Designing a minibinder against an ISAzo13 family transposase

The target is an ISAzo13 family transposase from Bacteroidota.

Target sequence: MSSDTIGKLLKDMGYSLKINYKKIESNPRKSTPESRKKRDQQFTYISQMRESFLKQKSLMISVDSKKKESVGNFKNQGAIWCTNAKEVNAYDFLSLASGVFIPYGIYCINSNTGFVVGGISYNTAELAVNAIEKWWNMEALNMNLEHQSLLILADGGGSNGSKNKLWKLSIQNTLCDRYRINVTVCHYPPGTSKYNPIEHRLFSEISKNWAGEPLKDYETILNYINTTKTKTGLRVKAVLDETNYEKGRKISDDQMTEINIKYHEVHPQWNYTISPS

Starting binder sequence: MDEEIESFIDRILDAVEDEFELDIALMRVEYAYEEAVEEDGEEFDEEQEALFDEFADRLYAKAREREQ

The predicted pose of the binder on its target:
Amino acid sequence: MSSDTIGKLLKDMGYSLKINYKKIESNPRKSTPESRKKRDQQFTYISQMRESFLKQKSLMISVDSKKKESVGNFKNQGAIWCTNAKEVNAYDFLSLASGVFIPYGIYCINSNTGFVVGGISYNTAELAVNAIEKWWNMEALNMNLEHQSLLILADGGGSNGSKNKLWKLSIQNTLCDRYRINVTVCHYPPGTSKYNPIEHRLFSEISKNWAGEPLKDYETILNYINTTKTKTGLRVKAVLDETNYEKGRKISDDQMTEINIKYHEVHPQWNYTISPS
Amino acid sequence: MDEEIESFIDRILDAVEDEFELDIALMRVEYAYEEAVEEDGEEFDEEQEALFDEFADRLYAKAREREQ
Repeated sequence: MSSDTIGKLLKDMGYSLKINYKKIESNPRKSTPESRKKRDQQFTYISQMRESFLKQKSLMISVDSKKKESVGNFKNQGAIWCTNAKEVNAYDFLSLASGVFIPYGIYCINSNTGFVVGGISYNTAELAVNAIEKWWNMEALNMNLEHQSLLILADGGGSNGSKNKLWKLSIQNTLCDRYRINVTVCHYPPGTSKYNPIEHRLFSEISKNWAGEPLKDYETILNYINTTKTKTGLRVKAVLDETNYEKGRKISDDQMTEINIKYHEVHPQWNYTISPS
Repeated sequence: MDEEIESFIDRILDAVEDEFELDIALMRVEYAYEEAVEEDGEEFDEEQEALFDEFADRLYAKAREREQ
């Protein structure tokens, strides 16, 4: 079974190329020669930006949120107590039982370190940017690197997406103005999130560490993340952000004009720099 | 068969100098797969994407092992 799986998949790839294998289309993702050219150009540009920031000794991070997880209802406290004894008081689990854990990950390319902020409310652009701010203060400032510029590699959608106005406004207010830094964002094109370093450098390793485990309470979740390590020397830290963020905040076009943003010539929708006001 | 896949992965990893070159190389392998599927008169769907994602996961895992 197991040792042949990838080999069979690659043979099935070649075999599928000869067979009209069309059953169900559930992903509207579209691939055309033009879209492939755009993706190639964007990846080349990201590589160039990485090299530039490396030479400047400037900080580079890859960011993403992961699917929220339910923190066990009455089972969080019950799982701990069930391991050791009898049924426990349900009201204690009621007060701690229901909740969500929304991981927002930050992978520092310079140092091969991970930083995960667990949100408890909504996966919003404010959670994302405040998570980056926590990383800046707790990790980045302690690194022997330049602290006037930051490169962020992100997916094109969601709370840190290229069309998300609150994402850009939050970067201006929370990062650029507060810390007097220039923030350059490069987005991965649609359908290419797998190539975002955080996916294969951080999240895959965290997933291995907690695979199949019940997510009983926040302490357990944080412990799984904090104990993630790899042969390559990855170190991960996790913290909880108990802030309640408002979902669905709308940002007017007038507010967008207040952002000190410079769109790059290469795919300006995906590449831009926000600077202090 | 695992040996063939591992050999293919090794050749890709030997040809690139760093992680970002690897991303570009792997993306171009995905393009070749997408073009082959389209040449057969099919649309690239979630099943085919998942198959490629498994290959990509294995390739990235081996890349990390080499960095030790």

Every structure and every effect on binding described here is a computer prediction, not a laboratory measurement.

Where does the variant with binder substitutions F20E, F44Y and E46D belong: stronger, weaker or unchanged? Result: predicted stronger, so it becomes the baseline, the best design so far. The starting binder has no reliable placement on the target, but this one does. In its second helix, Glu20 forms a salt bridge with target Arg50 and a hydrogen bond with Ser47. Loop residue Tyr44 makes a backbone hydrogen bond with target Lys30, which also pairs with Asp46 in the binder's third helix. Acids plausibly suit these basic sites, though the three substitutions share the credit.

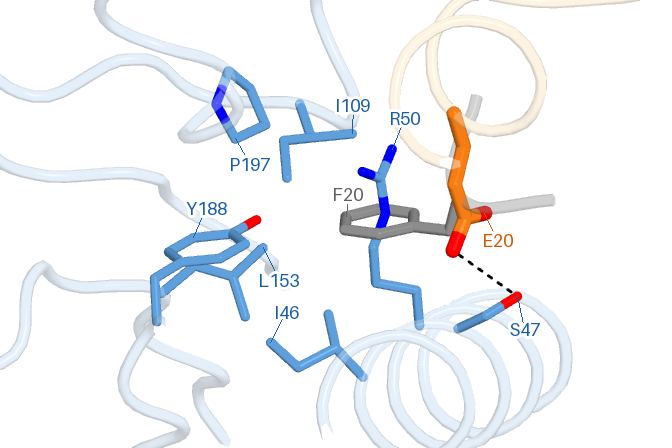
F20E near target Ser47 and Arg50, with the old side chain gray, the new one orange and target residues blue. Here and below, any dashes link polar atoms that lie close in one sampled model; the text follows the consensus of the predictions, so the two can differ.

Does the E38G, E42V, F55A variant bind more or less avidly than the baseline? Result: far less avidly in the prediction, which no longer places it reliably. Loop residues Glu38 and Glu42 give up salt bridges to target Arg36 and Lys18. Phe55 has no consistent target contact in the baseline, but may support the binder's fold.

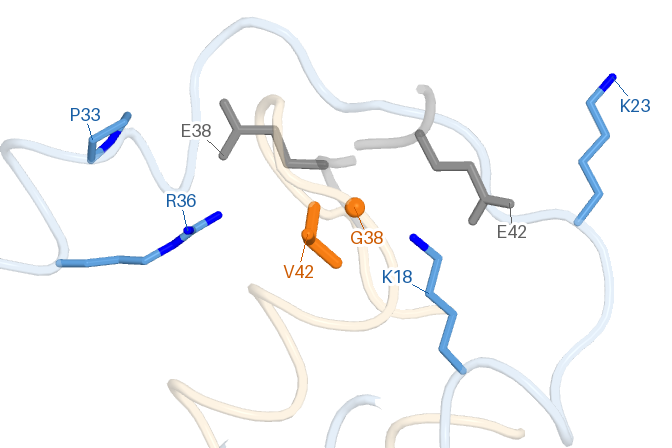
E38G and E42V with target Lys18, Lys23, Pro33 and Arg36.

Does D45T outperform the baseline? Result: yes, it is predicted to, and it is carried forward. This loop position trades a salt bridge with target Lys23 for packing against Asn27, and binder Glu42 loses its pairing with Lys18. Threonine may fit the target's loop better, enough to outweigh two lost charge pairs.

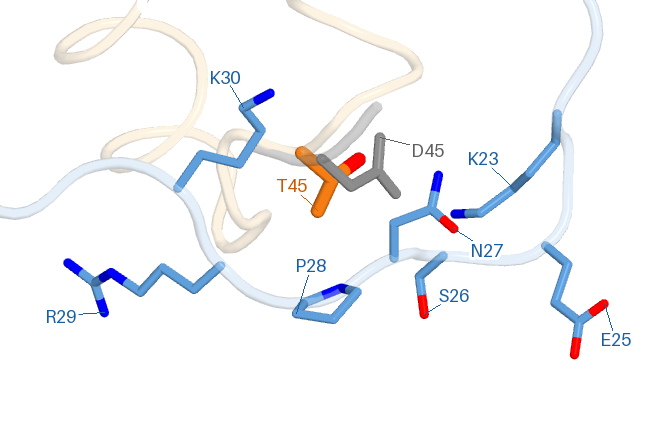
D45T with target Lys23, Asn27 and Pro28.

Is M27R a stronger binder, a weaker one or no different? Result: predicted weaker, and the baseline stays. Met27, in the second helix, packs against target Arg39, Asp40, Phe43 and Tyr195. Arginine keeps the aromatic contacts and pairs with Asp40, but loses Arg39, while binder Glu19 and Glu20 lose packing elsewhere. A neutral, flexible side chain probably suits this spot better than a positive charge near Arg39.

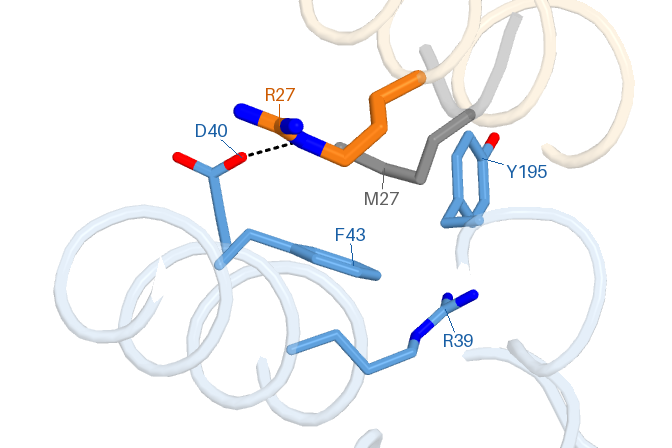
M27R with target Arg39, Asp40, Phe43 and Tyr195.

Is binding more or less avid with F8Y, E19Q and E43L? Result: predicted far less avid, with no dependable binding position. In the baseline, Phe8 only grazes target Met13 and Glu43 makes no lasting contact. The clearest loss is Glu19's salt bridge to target Arg201, which neutral glutamine cannot form, although that substitution is not isolated.

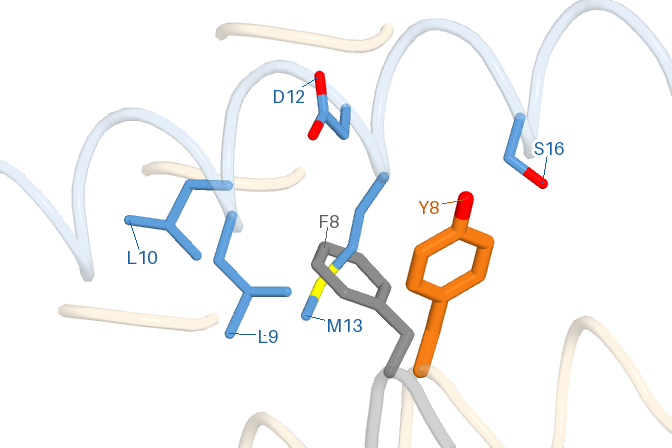
F8Y with target Leu9, Leu10 and Met13.

Does the reversion E20F, Y44F, T45D beat the baseline? Result: no, it is predicted to underperform. Phe20 still rests against target Arg50, but loses the salt bridge and the hydrogen bond to Ser47. Residue 44 packs on target Ser31 either way, and Asp45 regains Lys23. This variant differs from the start only by E46D, so that substitution alone appears sufficient for a defined placement.

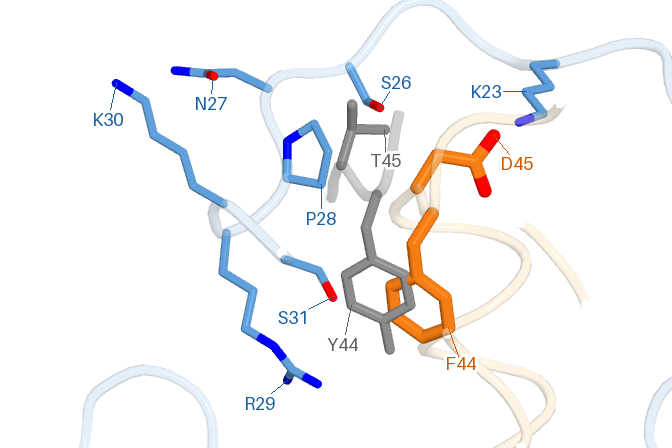
T45D and Y44F with target Lys23, Asn27, Pro28 and Ser31.

Stronger, weaker or unchanged: where do E20F, Y60F and E67Q put the binder? Result: predicted much weaker, with its placement uncertain. Glu20 and Glu67 give up salt bridges to target Arg50 and Arg201, and Tyr60, which lies against His200, loses its hydroxyl. The previous variant stays docked with Phe20, so the two third-helix substitutions probably contribute.

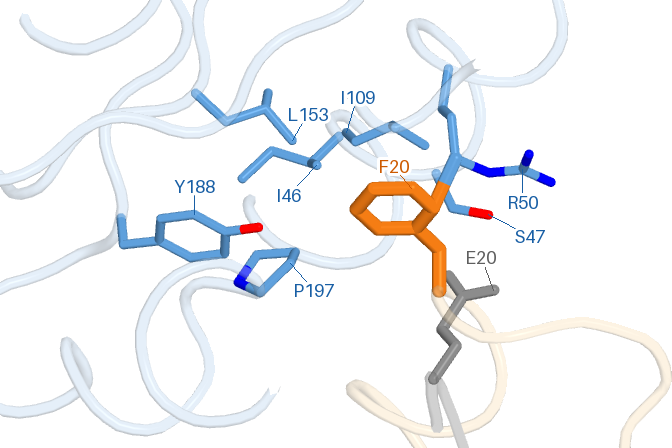
E20F with target Ile46, Ser47 and Arg50.

Do A15V, E34Y and R64Y raise or lower avidity? Result: they lower it sharply in the model, and no clear binding position remains. Ala15 has no regular target contact, but Glu34 pairs with target Arg39, and Arg64 bonds to the His200 backbone and pairs with Glu205. Two bulky tyrosines remove those charges and may also crowd the interface.

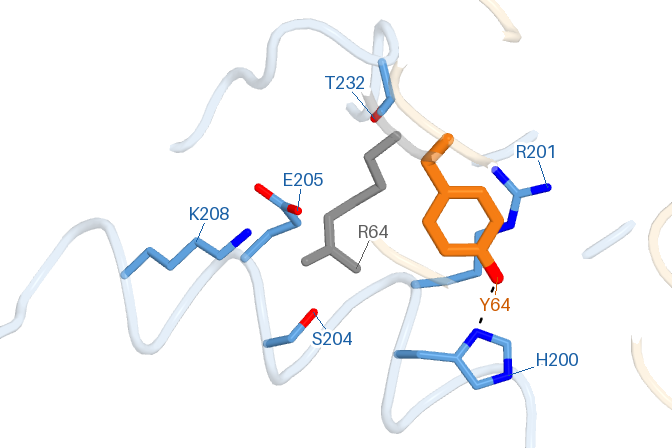
R64Y with target His200, Arg201, Glu205 and Lys208.

Is the F8I, E19P, E34T variant an improvement on the baseline? Result: no, it is predicted to do far worse and finds no reliable position. Besides altering Phe8 near target Met13, it removes the acids that pair with Arg201 and Arg39. Proline may also distort the start of the second helix.

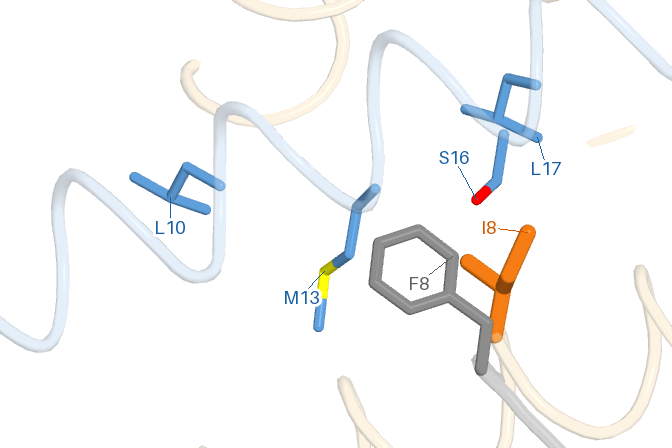
F8I with target Leu10, Met13 and Leu17.

Should I5A, E35D and R64H be filed as stronger, weaker or no change? Result: predicted stronger, making this the new baseline. The binder shifts on the target. Ala5 now packs against target Met13, and Asp35 turns a glancing contact with Arg36 into a salt bridge. His64 gives up the pairing with target Glu205 but keeps the His200 backbone bond, adds hydrogen bonds to His200 and Arg201, and packs against both and Thr232. Compact and mostly neutral, histidine may fit better than arginine, which sits near the like charge of target Lys208, or tyrosine. No variant separates the three effects.

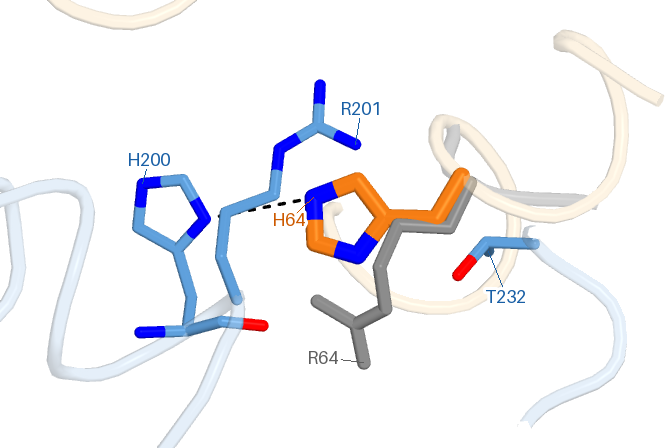
R64H with target His200, Arg201 and Thr232, the old binder superimposed on the new pose.

With A32L, E38K and Q68A, is binding more avid or less? Result: predicted less avid, so the baseline holds. The binder shifts again, and residue 32 only brushes the target before and after. Lys38 loses glutamate's salt bridge to target Lys30 and may be repelled by it. At the binder's tail, Ala68 cannot make glutamine's hydrogen bonds to the backbone of target Lys231 and Thr232.

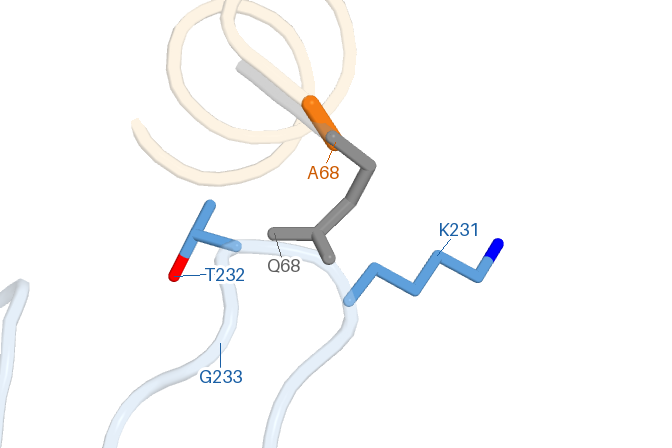
Q68A with target Lys231, Thr232 and Gly233.

Does A36M outperform the baseline? Result: no, predicted performance is on par, and it is not kept. This second-helix residue swaps packing on target Lys11 for Leu10, while binder Asp46 loses a hydrogen bond to Asn27. The extra bulk seems tolerated without adding anything overall.

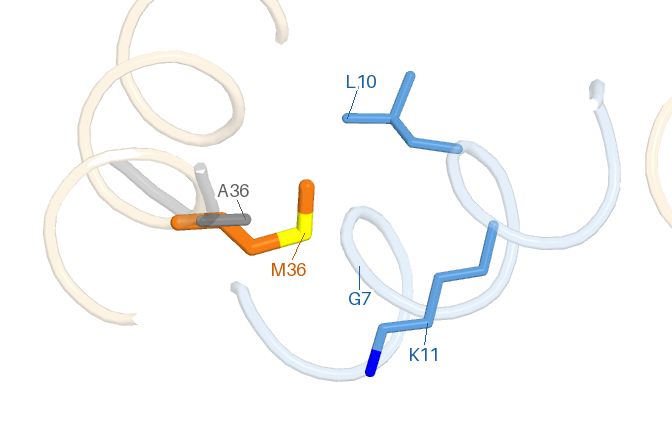
A36M with target Gly7, Leu10 and Lys11.

Is E38V stronger, weaker or unchanged? Result: predicted stronger, and it becomes the baseline. Valine loses the salt bridge to target Lys30 but still packs against it and adds a backbone hydrogen bond. As the binder shifts, its Asp40 pairs with Lys30, Asp23 reaches Tyr195 and Ala32 meets Ser3, while some other contacts lapse. Position 38 evidently need not be acidic. Valine may shape the loop better than the flexible glycine or positive lysine tried earlier alongside other substitutions.

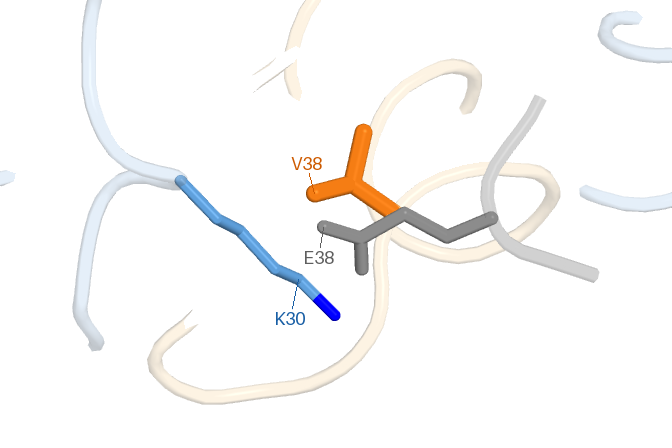
E38V with target Lys30.

Do L26V, E42W and T45H make binding more or less avid? Result: far less avid, by prediction. Val26 keeps leucine's contact with target Tyr195, but the binder moves. Trp42 packs against target Tyr21, Lys22 and Lys23 instead of bonding to the Lys30 backbone, and His45 loses threonine's faint contact with Asn27. Binder Val38 also loses its bond to Lys30, and Glu19 its salt bridge to Arg50. The larger side chains may pull the loop out of register.

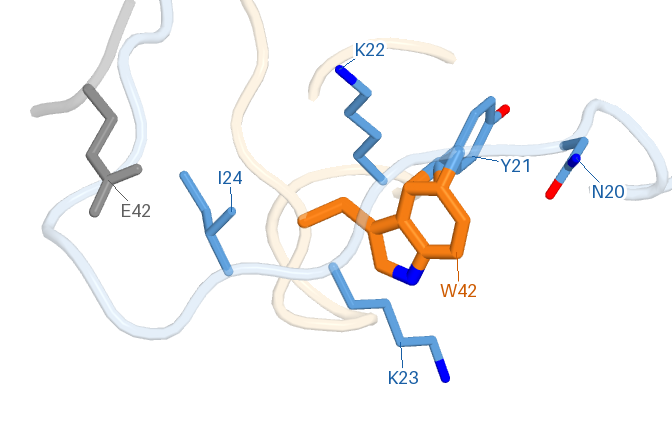
E42W with target Tyr21, Lys22 and Lys23, the old binder superimposed on the new pose.

Does the L26K, Y60F, Q68M variant surpass the baseline? Result: no, it is predicted to fall far short, without a trustworthy placement. Lysine puts a charge where Leu26 packs against target Tyr195, Tyr60 again loses its hydroxyl near His200, and methionine cannot replace Gln68's hydrogen bond to the Thr232 backbone. Any of these could contribute.

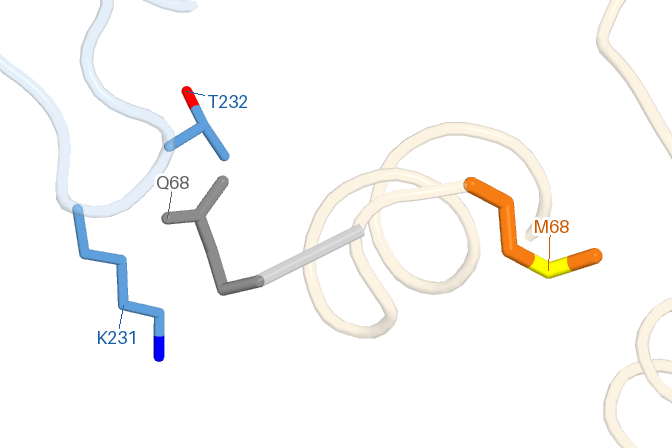
Q68M with target Lys231 and Thr232, the variant superimposed on the earlier design's pose.

The best design is the E38V variant, which carries I5A, F20E, E35D, E38V, F44Y, D45T, E46D and R64H. It is predicted to bind far better than the start, with a confidently modelled interface.

Final binder sequence: MDEEAESFIDRILDAVEDEEELDIALMRVEYAYEDAVVEDGEEYTDEQEALFDEFADRLYAKAHEREQ

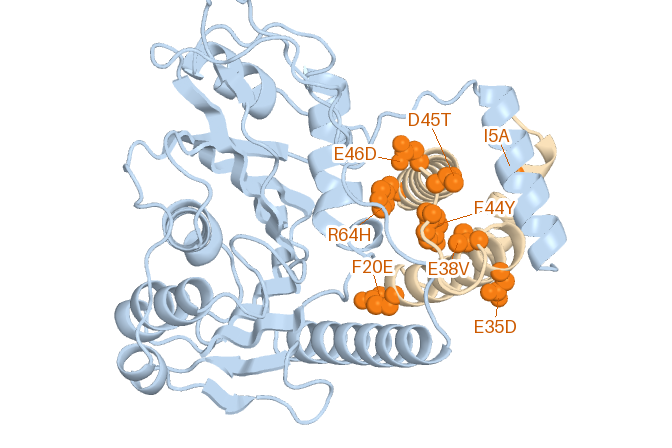
The final complex, with the target pale blue, the binder pale orange and side chains that differ from the start as orange spheres.

For this target, the predictions favor acids facing its basic residues: binder Glu19, Glu20 and Glu67 at Arg50 and Arg201, and Glu30, Glu34, Asp35, Asp40 and Asp53 across Arg39, Arg36, Lys30 and Lys194. They favor nonpolar packing from binder Leu26 and Met27 at target Tyr195, and from Ala5, Phe8, Leu51, Phe52 and Phe55 around Leu9, Leu10 and Met13. Near target His200, Arg201 and Thr232, they favor Tyr60 for packing and His64 and Gln68 for hydrogen bonds. The binder's loop does best with Val38 and Thr45, its backbone bonding along target Asn27 to Lys30. Many of these preferences rest on contacts or grouped substitutions alone. With that caveat, the predictions argue against positive charges at binder positions 26, 27 and 38, bulky rings at 42 and 45, and removing the acids at 19, 20 and 34.